# A nanobody at the tryptophan of a gamma-glutamylcyclotransferase

A tryptophan on a helix, flanked by charged side chains, marks this site on a gamma-glutamylcyclotransferase family protein from Bacillaceae. The binder is a nanobody, numbered sequentially along its chain. None of these binders has been made or tested; structures and binding effects alike are computed.

Target sequence: MNKTFHVFVYGTLRQHEPNHYLLKKAKCLARQCWTYGVLYDTGFRYPAMVSGTKQRVYGELYEVNEDQLKRLDWLEGYEGEGMANEYDRIIQTVYTDSGTVQAYMYVYSPEKVTTLTEIKSGDWKCHKLSKE

Starting nanobody: QVQLQESGGGLVQAGGSLRLSCAASEHTFSRLTSGWFRQAPGKEREFVAAIGPSGSFTYYADSVKGRFTISRDNAKRTQYLQMSSLKPEDTAVYYCAARKLRKGGLLEEDFDYWGQGTQVTVSS

The two are predicted to dock like this:
């Protein structure tokens, strides 16, 4: 029996985004969902969110196996808890049309966003289109 | 600007082994994610293996998993690809690559610095 995990993705892993190939074989549980947080533009063609309590970050929810999760960790530069990670992997509540679920997601710590531009919409795809 | 130079390629019999090396021009290489790609004649360049800055976080293409091992020695500004159980299908020009950003995928466009390549030929 294969162990599975829920992952919320809000940036380059979303459908039609450059890194989505890592999720092509994963089951999509929700194409539109959100979590509490604040989204930022890193200036390097990808976003980062910080956990929060008032604003929303929009994304997609996937079911992945252990190998797929390792590939996502590789993509996001997450080597483990307490390591010098690019993104940290956390578990947080995700809100879907059918209810809530706990899911992994990749976040920056607050000190990493002090000079970054906030994406007030919370939606990376909308933000990218407005920058063209 | 990091410059990369591959070495260690050559001709080997099927079932044999080779070790490729990639030397970097700058100590900043120790902070970069790096890896290997390969390109067979008439084919697109494809991902082989990657290694994080610390040397302990690695990832392999399915076609080489269990046969190839990537490693690095940051004191020598060098990464290595140990190739074992070589097959004729492994024949290609092998490229060392690195990227500026720690976040990134496994596609050719995700890597910023490239070596000139070293030929590996596996005879049957």
């Amino acid at each position: 029996m294969n162990k599975t995990f829920h992952v919320f993705v809000y940036g380059t892993l979303r459908q039609h985004e450059p890194n989505h190939y890592l999720l092509k074989k994963a089951k999509c549980l929700a194409r539109q969902c959100w979590t509490y947080g604040v989204l930022y533009d890193t200036g390097f063609r990808y976003p980062a969110m910080v956990s929060g309590t008032k604003q929303r970050v929009y994304g997609e929810l996937y079911e992945v196996n252990e190998d797929q999760l390792k590939r996502l960790d590789w993509l996001e530069g997450y080597e483990g808890e307490g390591m010098a990670n690019e993104y940290d992997r956390i578990i947080q509540t995700v809100y879907t049309d059918s209810g809530t679920v706990q899911a992994y997601m990749y976040v920056y710590s607050p000190e990493k966003v002090t000079t970054l531009t906030e994406i007030k919409s919370g939606d990376w795809k909308c933000h990218k289109l407005s920058k063209e | 600007q990091v410059q990369l130079q591959e070495s260690g390629g050559g001709l080997v019999q099927a079932g044999g082994s080779l070790r490729l090396s990639c030397a970097a021009s700058e100590h900043t290489f120790s902070r970069l994610t790096s890896g290997w790609f390969r390109q067979a004649p008439g084919k697109e360049r494809e991902f082989v293996a990657a290694i994080g800055p610390s040397g302990s976080f690695t990832y392999y293409a399915d076609s080489v998993k269990g046969r190839f091992t990537i490693s690095r020695d940051n004191a020598k500004r060098t990464q290595y690809l140990q190739m074992s159980s070589l097959k004729p299908e492994d024949t290609a020009v092998y490229y060392c690559a690195a990227r500026k950003l720690r976040k990134g995928g496994l596609l050719e466009e995700d890597f910023d610095y490239w070596g000139q390549g070293t030929q590996v030929t596996v005879s049957s």

The tryptophan is the target's Trp74. Each step edits the current lead and is judged against it. Edited residues always belong to the binder, and the partners they touch to the target.

## The two flanks of Trp74

Step 1 is G52S+F57S+Y59D+K103R. In CDR2, Gly52 grazes Trp74, Phe57 lies against Asp73, Trp74 and Glu79, and Tyr59 meets Arg71 and Trp74. In CDR3, Lys103 pairs with Glu76 beside Tyr46 and Tyr87. Predicted binding is stronger, and all four edits carry forward. Ser52 hydrogen-bonds to Glu79, Ser57 still touches Trp74, and Asp59 forms a salt bridge with Arg71. Arg103 keeps the lysine's partners and adds a hydrogen bond to Thr12. The added polar contacts may explain the gain.

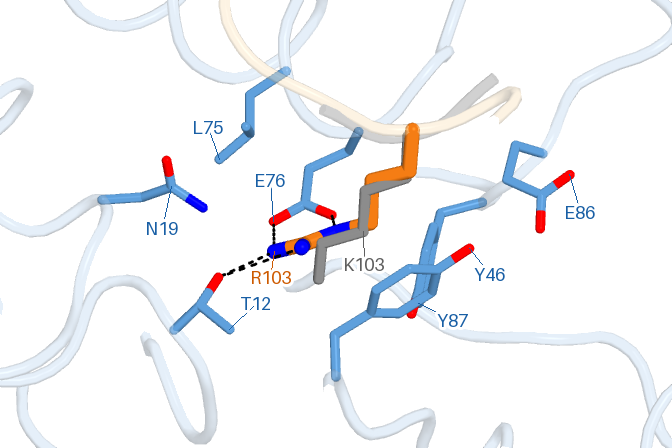
K103R near target Thr12, Tyr46, Glu76 and Tyr87, with the old side chain gray, the new one orange and the target blue. Dashes in these pictures mark polar contacts in a single prediction; only those that persist from model to model count as bonds in the text.

Step 2, G105Q+L106F, alters CDR3, where Gly105 skims Tyr21 and Leu75 and Leu106 rests on Trp74. Predicted affinity decreases sharply. No reliable pose emerges, so crowding by the larger residues is only a guess.

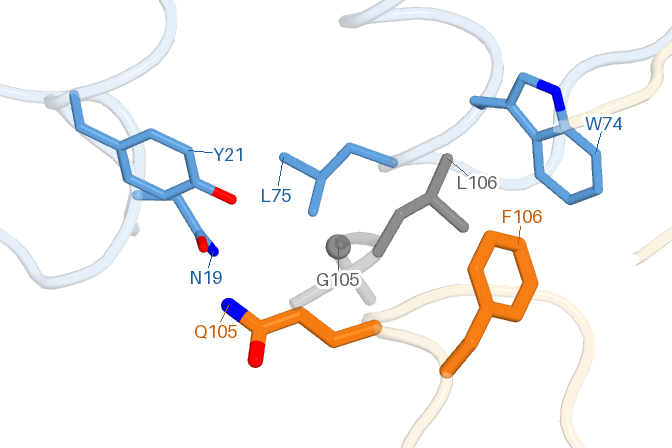
G105Q+L106F beside target Tyr21, Trp74 and Leu75.

Step 3 is S52M+P53Y+L106F+L107F. Ser52 bonds to Glu79, which Pro53 brushes, while the leucines cover Trp74 and Tyr21. Predicted binding is essentially unchanged, and the current lead stays. Met52 loses the hydrogen bond, while Phe106 spreads across Tyr21, Leu22 and Trp74 and Phe107 stays on Tyr21. Extra packing may offset the lost bond.

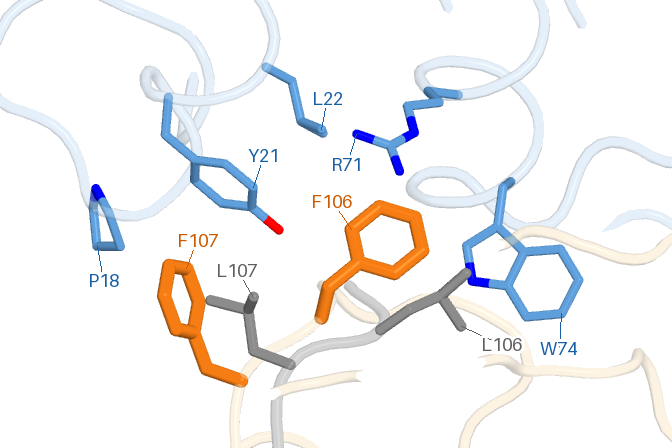
L106F+L107F with target Tyr21, Leu22 and Trp74.

## CDR2 and the Glu79 loop

Step 4, A50I+S54V+L107Y, replaces Ala50 against Trp74, Ser54 with its hydrogen bond to Glu79, and Leu107 on Tyr21. Predicted binding is weaker. The pose is uncertain, but valine has no hydroxyl to offer the carboxylate.

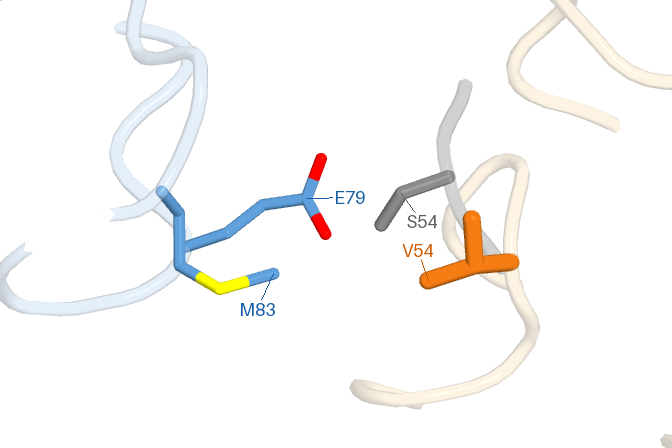
S54V near target Glu79 and Met83.

Step 5 is T33V+P53S+S54N+L101F. Thr33 in CDR1 contacts Trp74, Pro53 and Ser54 face Glu79, and Leu101 in CDR3 leans on Phe44. The result is a predicted loss, with no dependable pose to explain it.

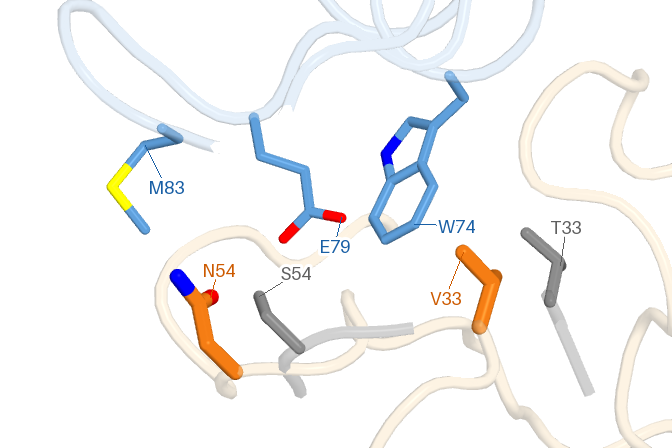
S54N+T33V with target Trp74 and Glu79.

Step 6, S54T+S57G+T58V+L101I, changes residues that touch Glu79, Trp74, Lys70 and Phe44 respectively, Thr58 doing so through a backbone hydrogen bond. The set is predicted to impair binding, and its placement is unresolved. Threonine retains a hydroxyl, so keeping that group at position 54 is evidently no guarantee.

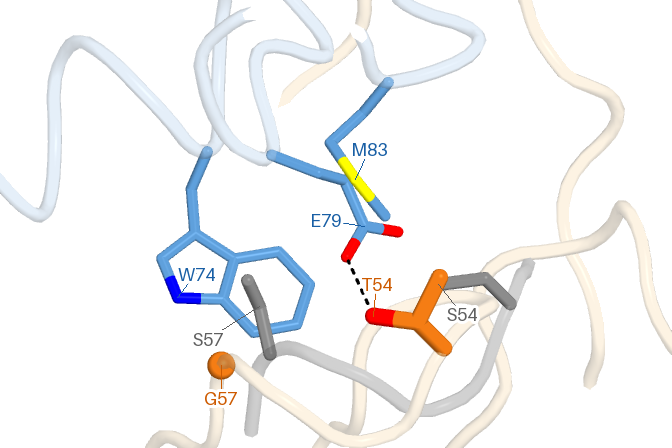
S54T+S57G with target Trp74 and Glu79.

## CDR3 and Glu76

Step 7 is G55K+R99I+R102H+G104M. Gly55 lightly touches Glu79, as Arg99 does Trp74. Arg102 forms a salt bridge with Glu86, and Gly104 bonds backbone to backbone with Leu75. Predicted binding is much weaker, with no trustworthy pose. Histidine probably gives up the charge pairing, and methionine may not fit where the backbones meet.

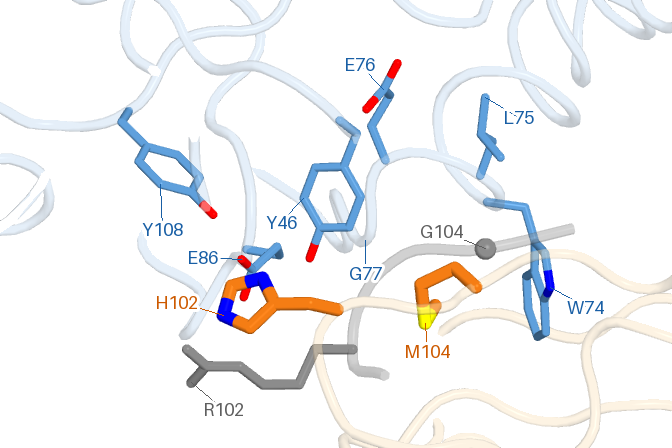
R102H+G104M, laid onto the earlier design's pose, near target Leu75, Glu76 and Glu86.

Step 8, S54H+R102K+R103Q, changes Ser54 at Glu79 and the arginines paired with Glu86 and Glu76. Predicted affinity decreases. The geometry is in doubt, though neutral glutamine cannot reproduce Arg103's salt bridge.

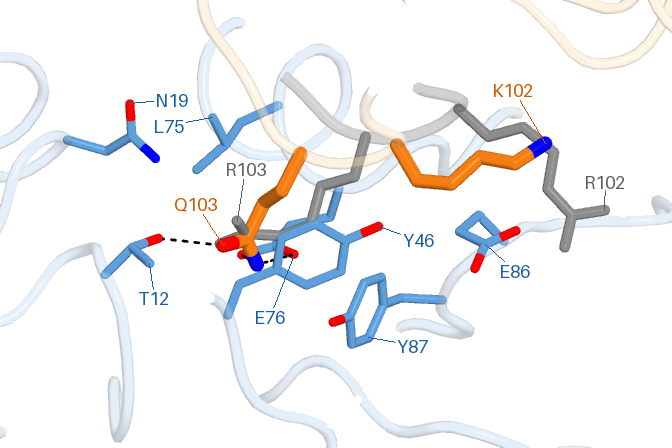
R103Q+R102K among target Thr12, Glu76 and Glu86.

Step 9, R103L+L106F, exchanges Arg103, held by Thr12 and Glu76, and Leu106 on Trp74. It brings a predicted loss and no settled pose. Since Phe106 is tolerated in step 3, suspicion falls on leucine, which offers Glu76 no countercharge.

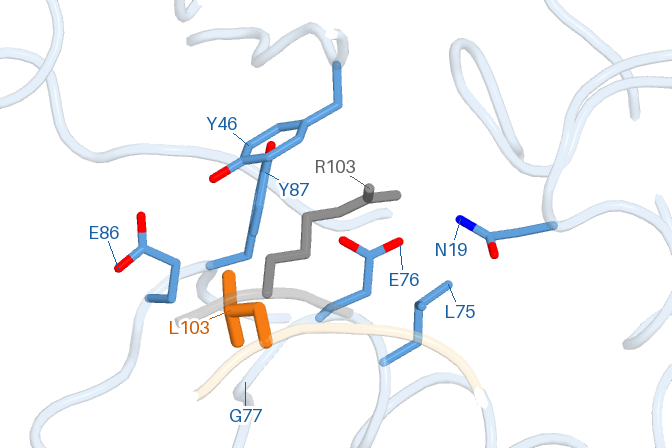
R103L near target Tyr46, Glu76 and Tyr87.

## The rim from Glu79 to Arg71

Step 10 is S56V+L101R. Ser56 hydrogen-bonds to Glu79, and Leu101 contacts Phe44. The pair is predicted to improve binding and enters the current lead. Val56 now lies against Glu79, and the binder's Ser57 takes up a hydrogen bond to it, while Arg101 only skims Phe44 and Tyr46. CDR2 may gain packing while still satisfying the carboxylate, although neither edit is tested alone.

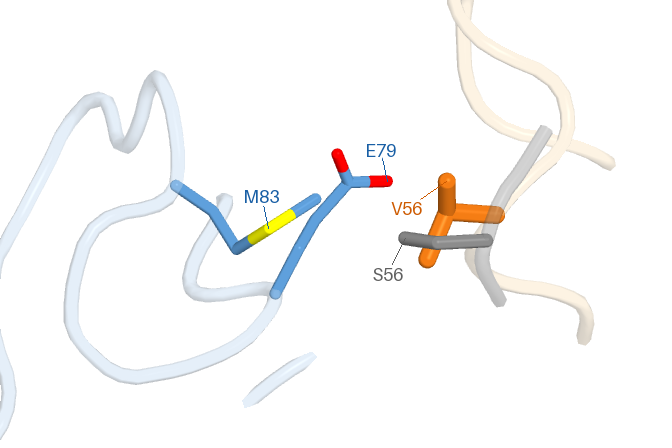
S56V beside target Glu79 and Met83.

Step 11 is T33V+S34M+D59Y. Thr33 touches Trp74, Ser34 has no steady partner, and Asp59 pairs with Arg71. Predicted affinity increases, and all three edits are kept. Val33 presents a wholly nonpolar surface to the indole, while Met34 makes no lasting contact. The restored Tyr59 hydrogen-bonds to Arg71 and lies against both it and Trp74, and the binder's Lys65 regains a salt bridge with target Asp67. These contacts plausibly outweigh the aspartate's charge pair.

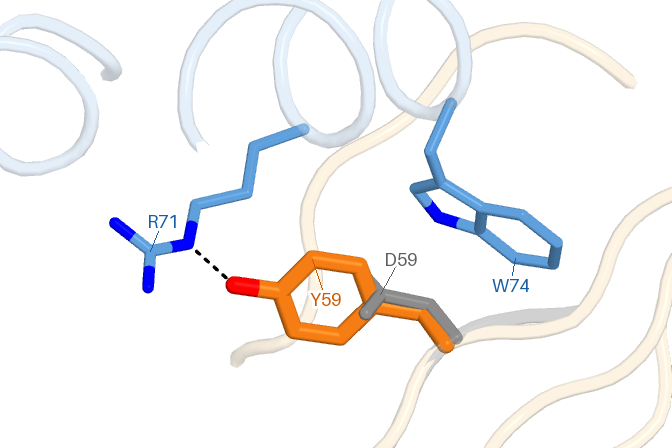
D59Y with target Arg71 and Trp74.

Step 12 is I51K+S57T. Ile51 grazes Trp74, while Ser57 rests on it and bonds to Glu79 through backbone and side chain. A predicted gain makes this the current lead. Thr57 keeps those contacts and Lys51 remains peripheral. The binder's Gly104 adds a backbone bond to Trp74, but its Tyr59 leaves that ring and its Lys65 bridge lapses. The contacts do not clearly explain the improvement.

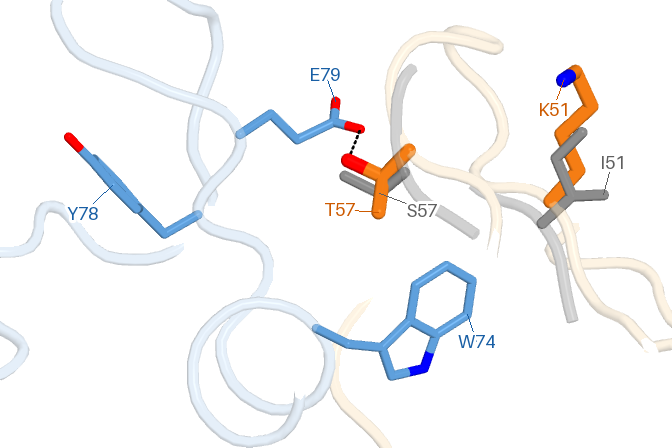
S57T+I51K near target Trp74 and Glu79.

## Between Trp74 and its neighbors

Step 13 is S52R+T58N. Ser52 touches Trp74 and bonds to Glu79, while Thr58 brushes Lys70. Predicted affinity decreases steeply. Arg52 bonds to the Trp74 backbone and forms no salt bridge with Glu79, and Asn58 finds no steady partner. The binder's Val56 packing and Thr57 backbone bond to Glu79 disappear, suggesting that the long side chain disturbs the loop.

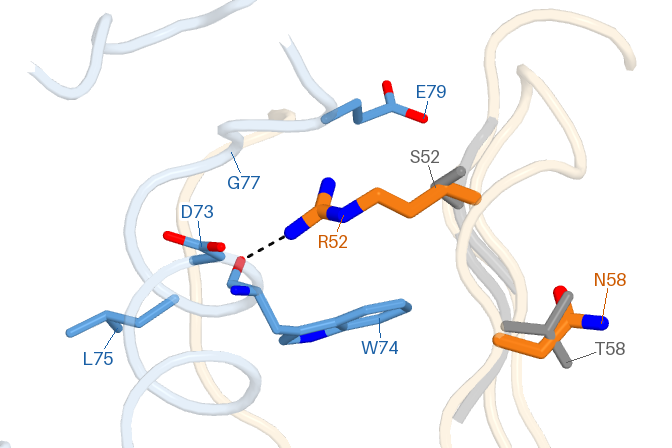
S52R+T58N with target Trp74 and Glu79.

Step 14, L107Y+D110Y, changes two CDR3 residues at Tyr21, which Leu107 covers and Asp110 hardly reaches. The predicted loss is large. Tyr107 stays on Tyr21 and Tyr110 bonds to Asn19, but the binder's Ser52, Val56 and Thr57 each lose a contact. The added bulk may shift the whole nanobody at CDR2's expense.

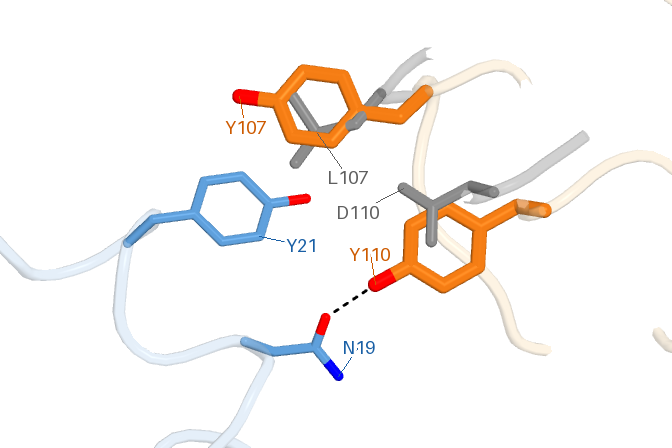
L107Y+D110Y beside target Asn19 and Tyr21.

Step 15, S52A+T58I, removes the hydroxyl of Ser52, bonded to Glu79, and that of Thr58, near Lys70. Predicted binding is far weaker. Ala52 still touches Trp74 but cannot bond to Glu79, Ile58 has no stable contact, and the binder's Val56 leaves Glu79. Small size alone seems insufficient at position 52, though position 58 could share the blame.

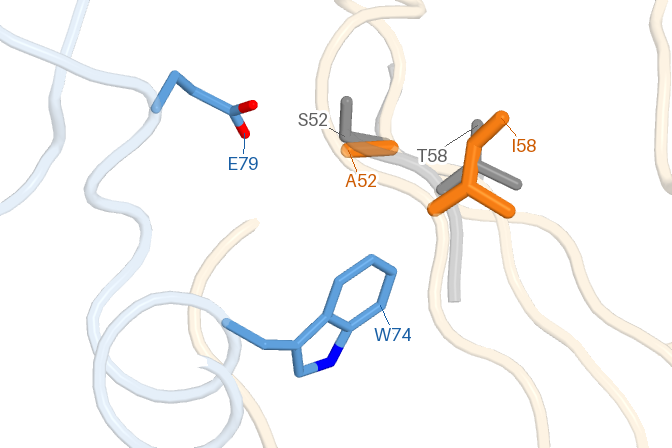
S52A+T58I near target Trp74 and Glu79.

Step 16 is S52L+T57I+R99K+L106F. Ser52 and Thr57 both touch Trp74 and bond to Glu79, Arg99 skims Trp74, and Leu106 rests on it. The edits are predicted to impair binding severely. Leu52 and Ile57 keep their neighbors but lose the hydrogen bonds, and Lys99 loses touch. Phe106 reaches Tyr21, Leu22 and Arg71, apparently too little to repay surrounding a carboxylate with hydrocarbon.

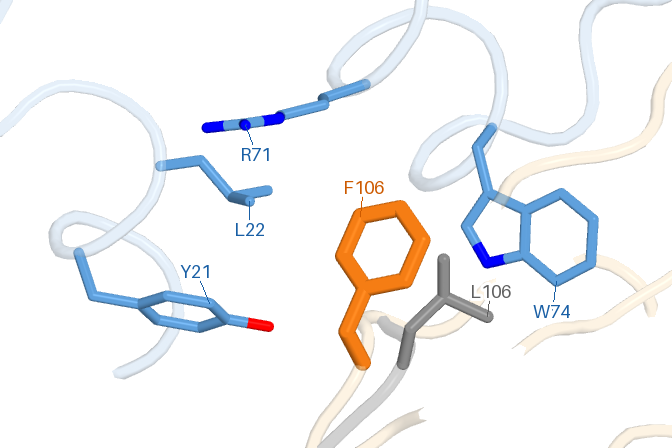
L106F among target Tyr21, Leu22, Arg71 and Trp74.

## The acidic loops

Step 17, S52F+S54Y+V56R, enlarges the two serines bonded to Glu79 and the valine lying against it. Predicted binding is much weaker. No credible pose results, but such bulky groups probably cannot fit around the glutamate as the small ones do.

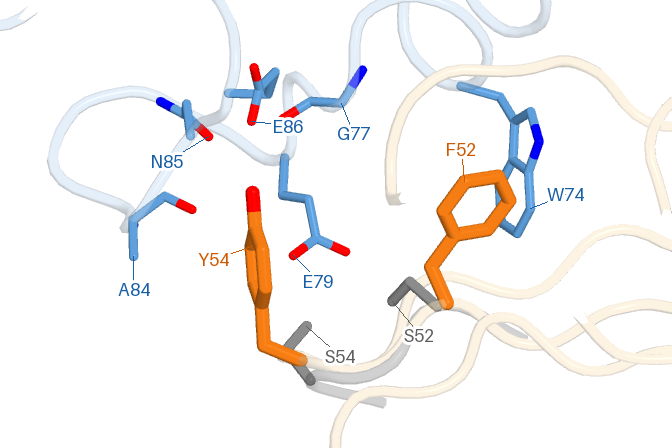
S52F+S54Y, laid onto the earlier design's pose, near target Trp74 and Glu79.

Step 18 is V56K+R103S. Val56 contacts Glu79, while Arg103 engages Thr12, Tyr46, Glu76 and Tyr87. A large predicted loss follows. Lys56 lies on Met83 instead of pairing with Glu79. Ser103 touches Glu76 and Glu86 but forfeits the salt bridge, the Thr12 bond and both tyrosines, probably because it is short and uncharged.

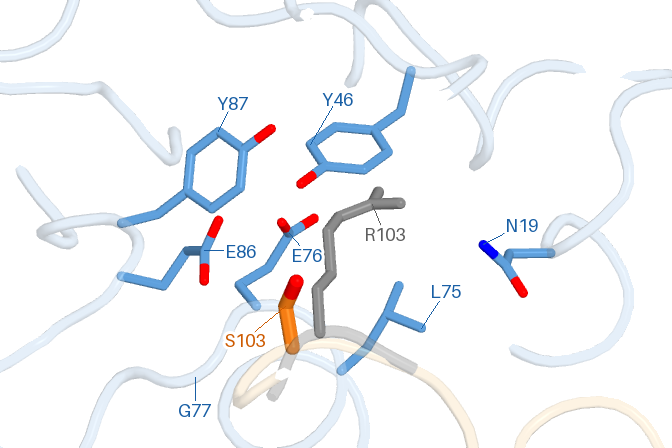
R103S with target Tyr46, Glu76, Glu86 and Tyr87.

## The assembled interface

The best design comes from step 12 and accumulates the edits of steps 1, 10, 11 and 12, with position 59 returned to tyrosine. Its interface is modelled with confidence, and its predicted binding is far stronger than that of the starting nanobody.

Final nanobody: QVQLQESGGGLVQAGGSLRLSCAASEHTFSRLVMGWFRQAPGKEREFVAAKSPSGVTTYYADSVKGRFTISRDNAKRTQYLQMSSLKPEDTAVYYCAARKRRRGGLLEEDFDYWGQGTQVTVSS

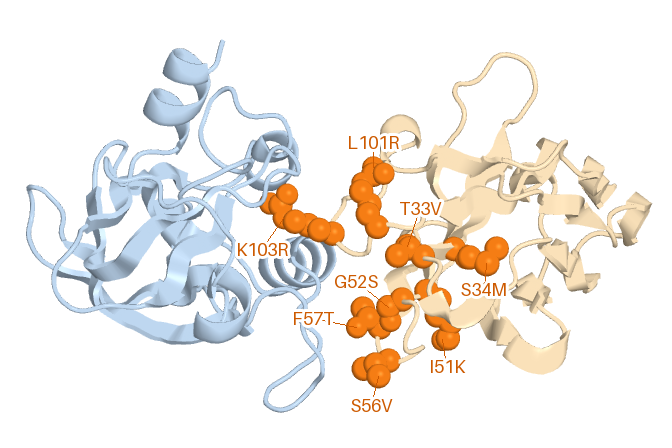
The final complex, with the target pale blue, the binder pale orange and side chains that differ from the start as orange spheres.

The predictions favor a compact cover for target Trp74, supplied by the binder's Val33, Ala50, Ser52, Thr57 and Leu106. Target Glu79 is best served by small hydroxyl residues, the binder's Ser52, Ser54 and Thr57, with Val56 alongside. Target Glu76 suits a long, positive side chain at binder position 103, where arginine also reaches target Thr12, Tyr46 and Tyr87. The binder's Arg102 and Gly104 hold the target backbone at Trp74 and Leu75, while its Tyr59 and Leu107 take target Arg71 and Tyr21 at the edges.

Because edits come in groups, these preferences are inferences. The predictions argue against replacing the binder's Ser54, neutralizing position 103, or stripping hydroxyls from positions 52 and 57. They also give no reason to add aromatic bulk near target Tyr21, where new contacts never bring a predicted gain.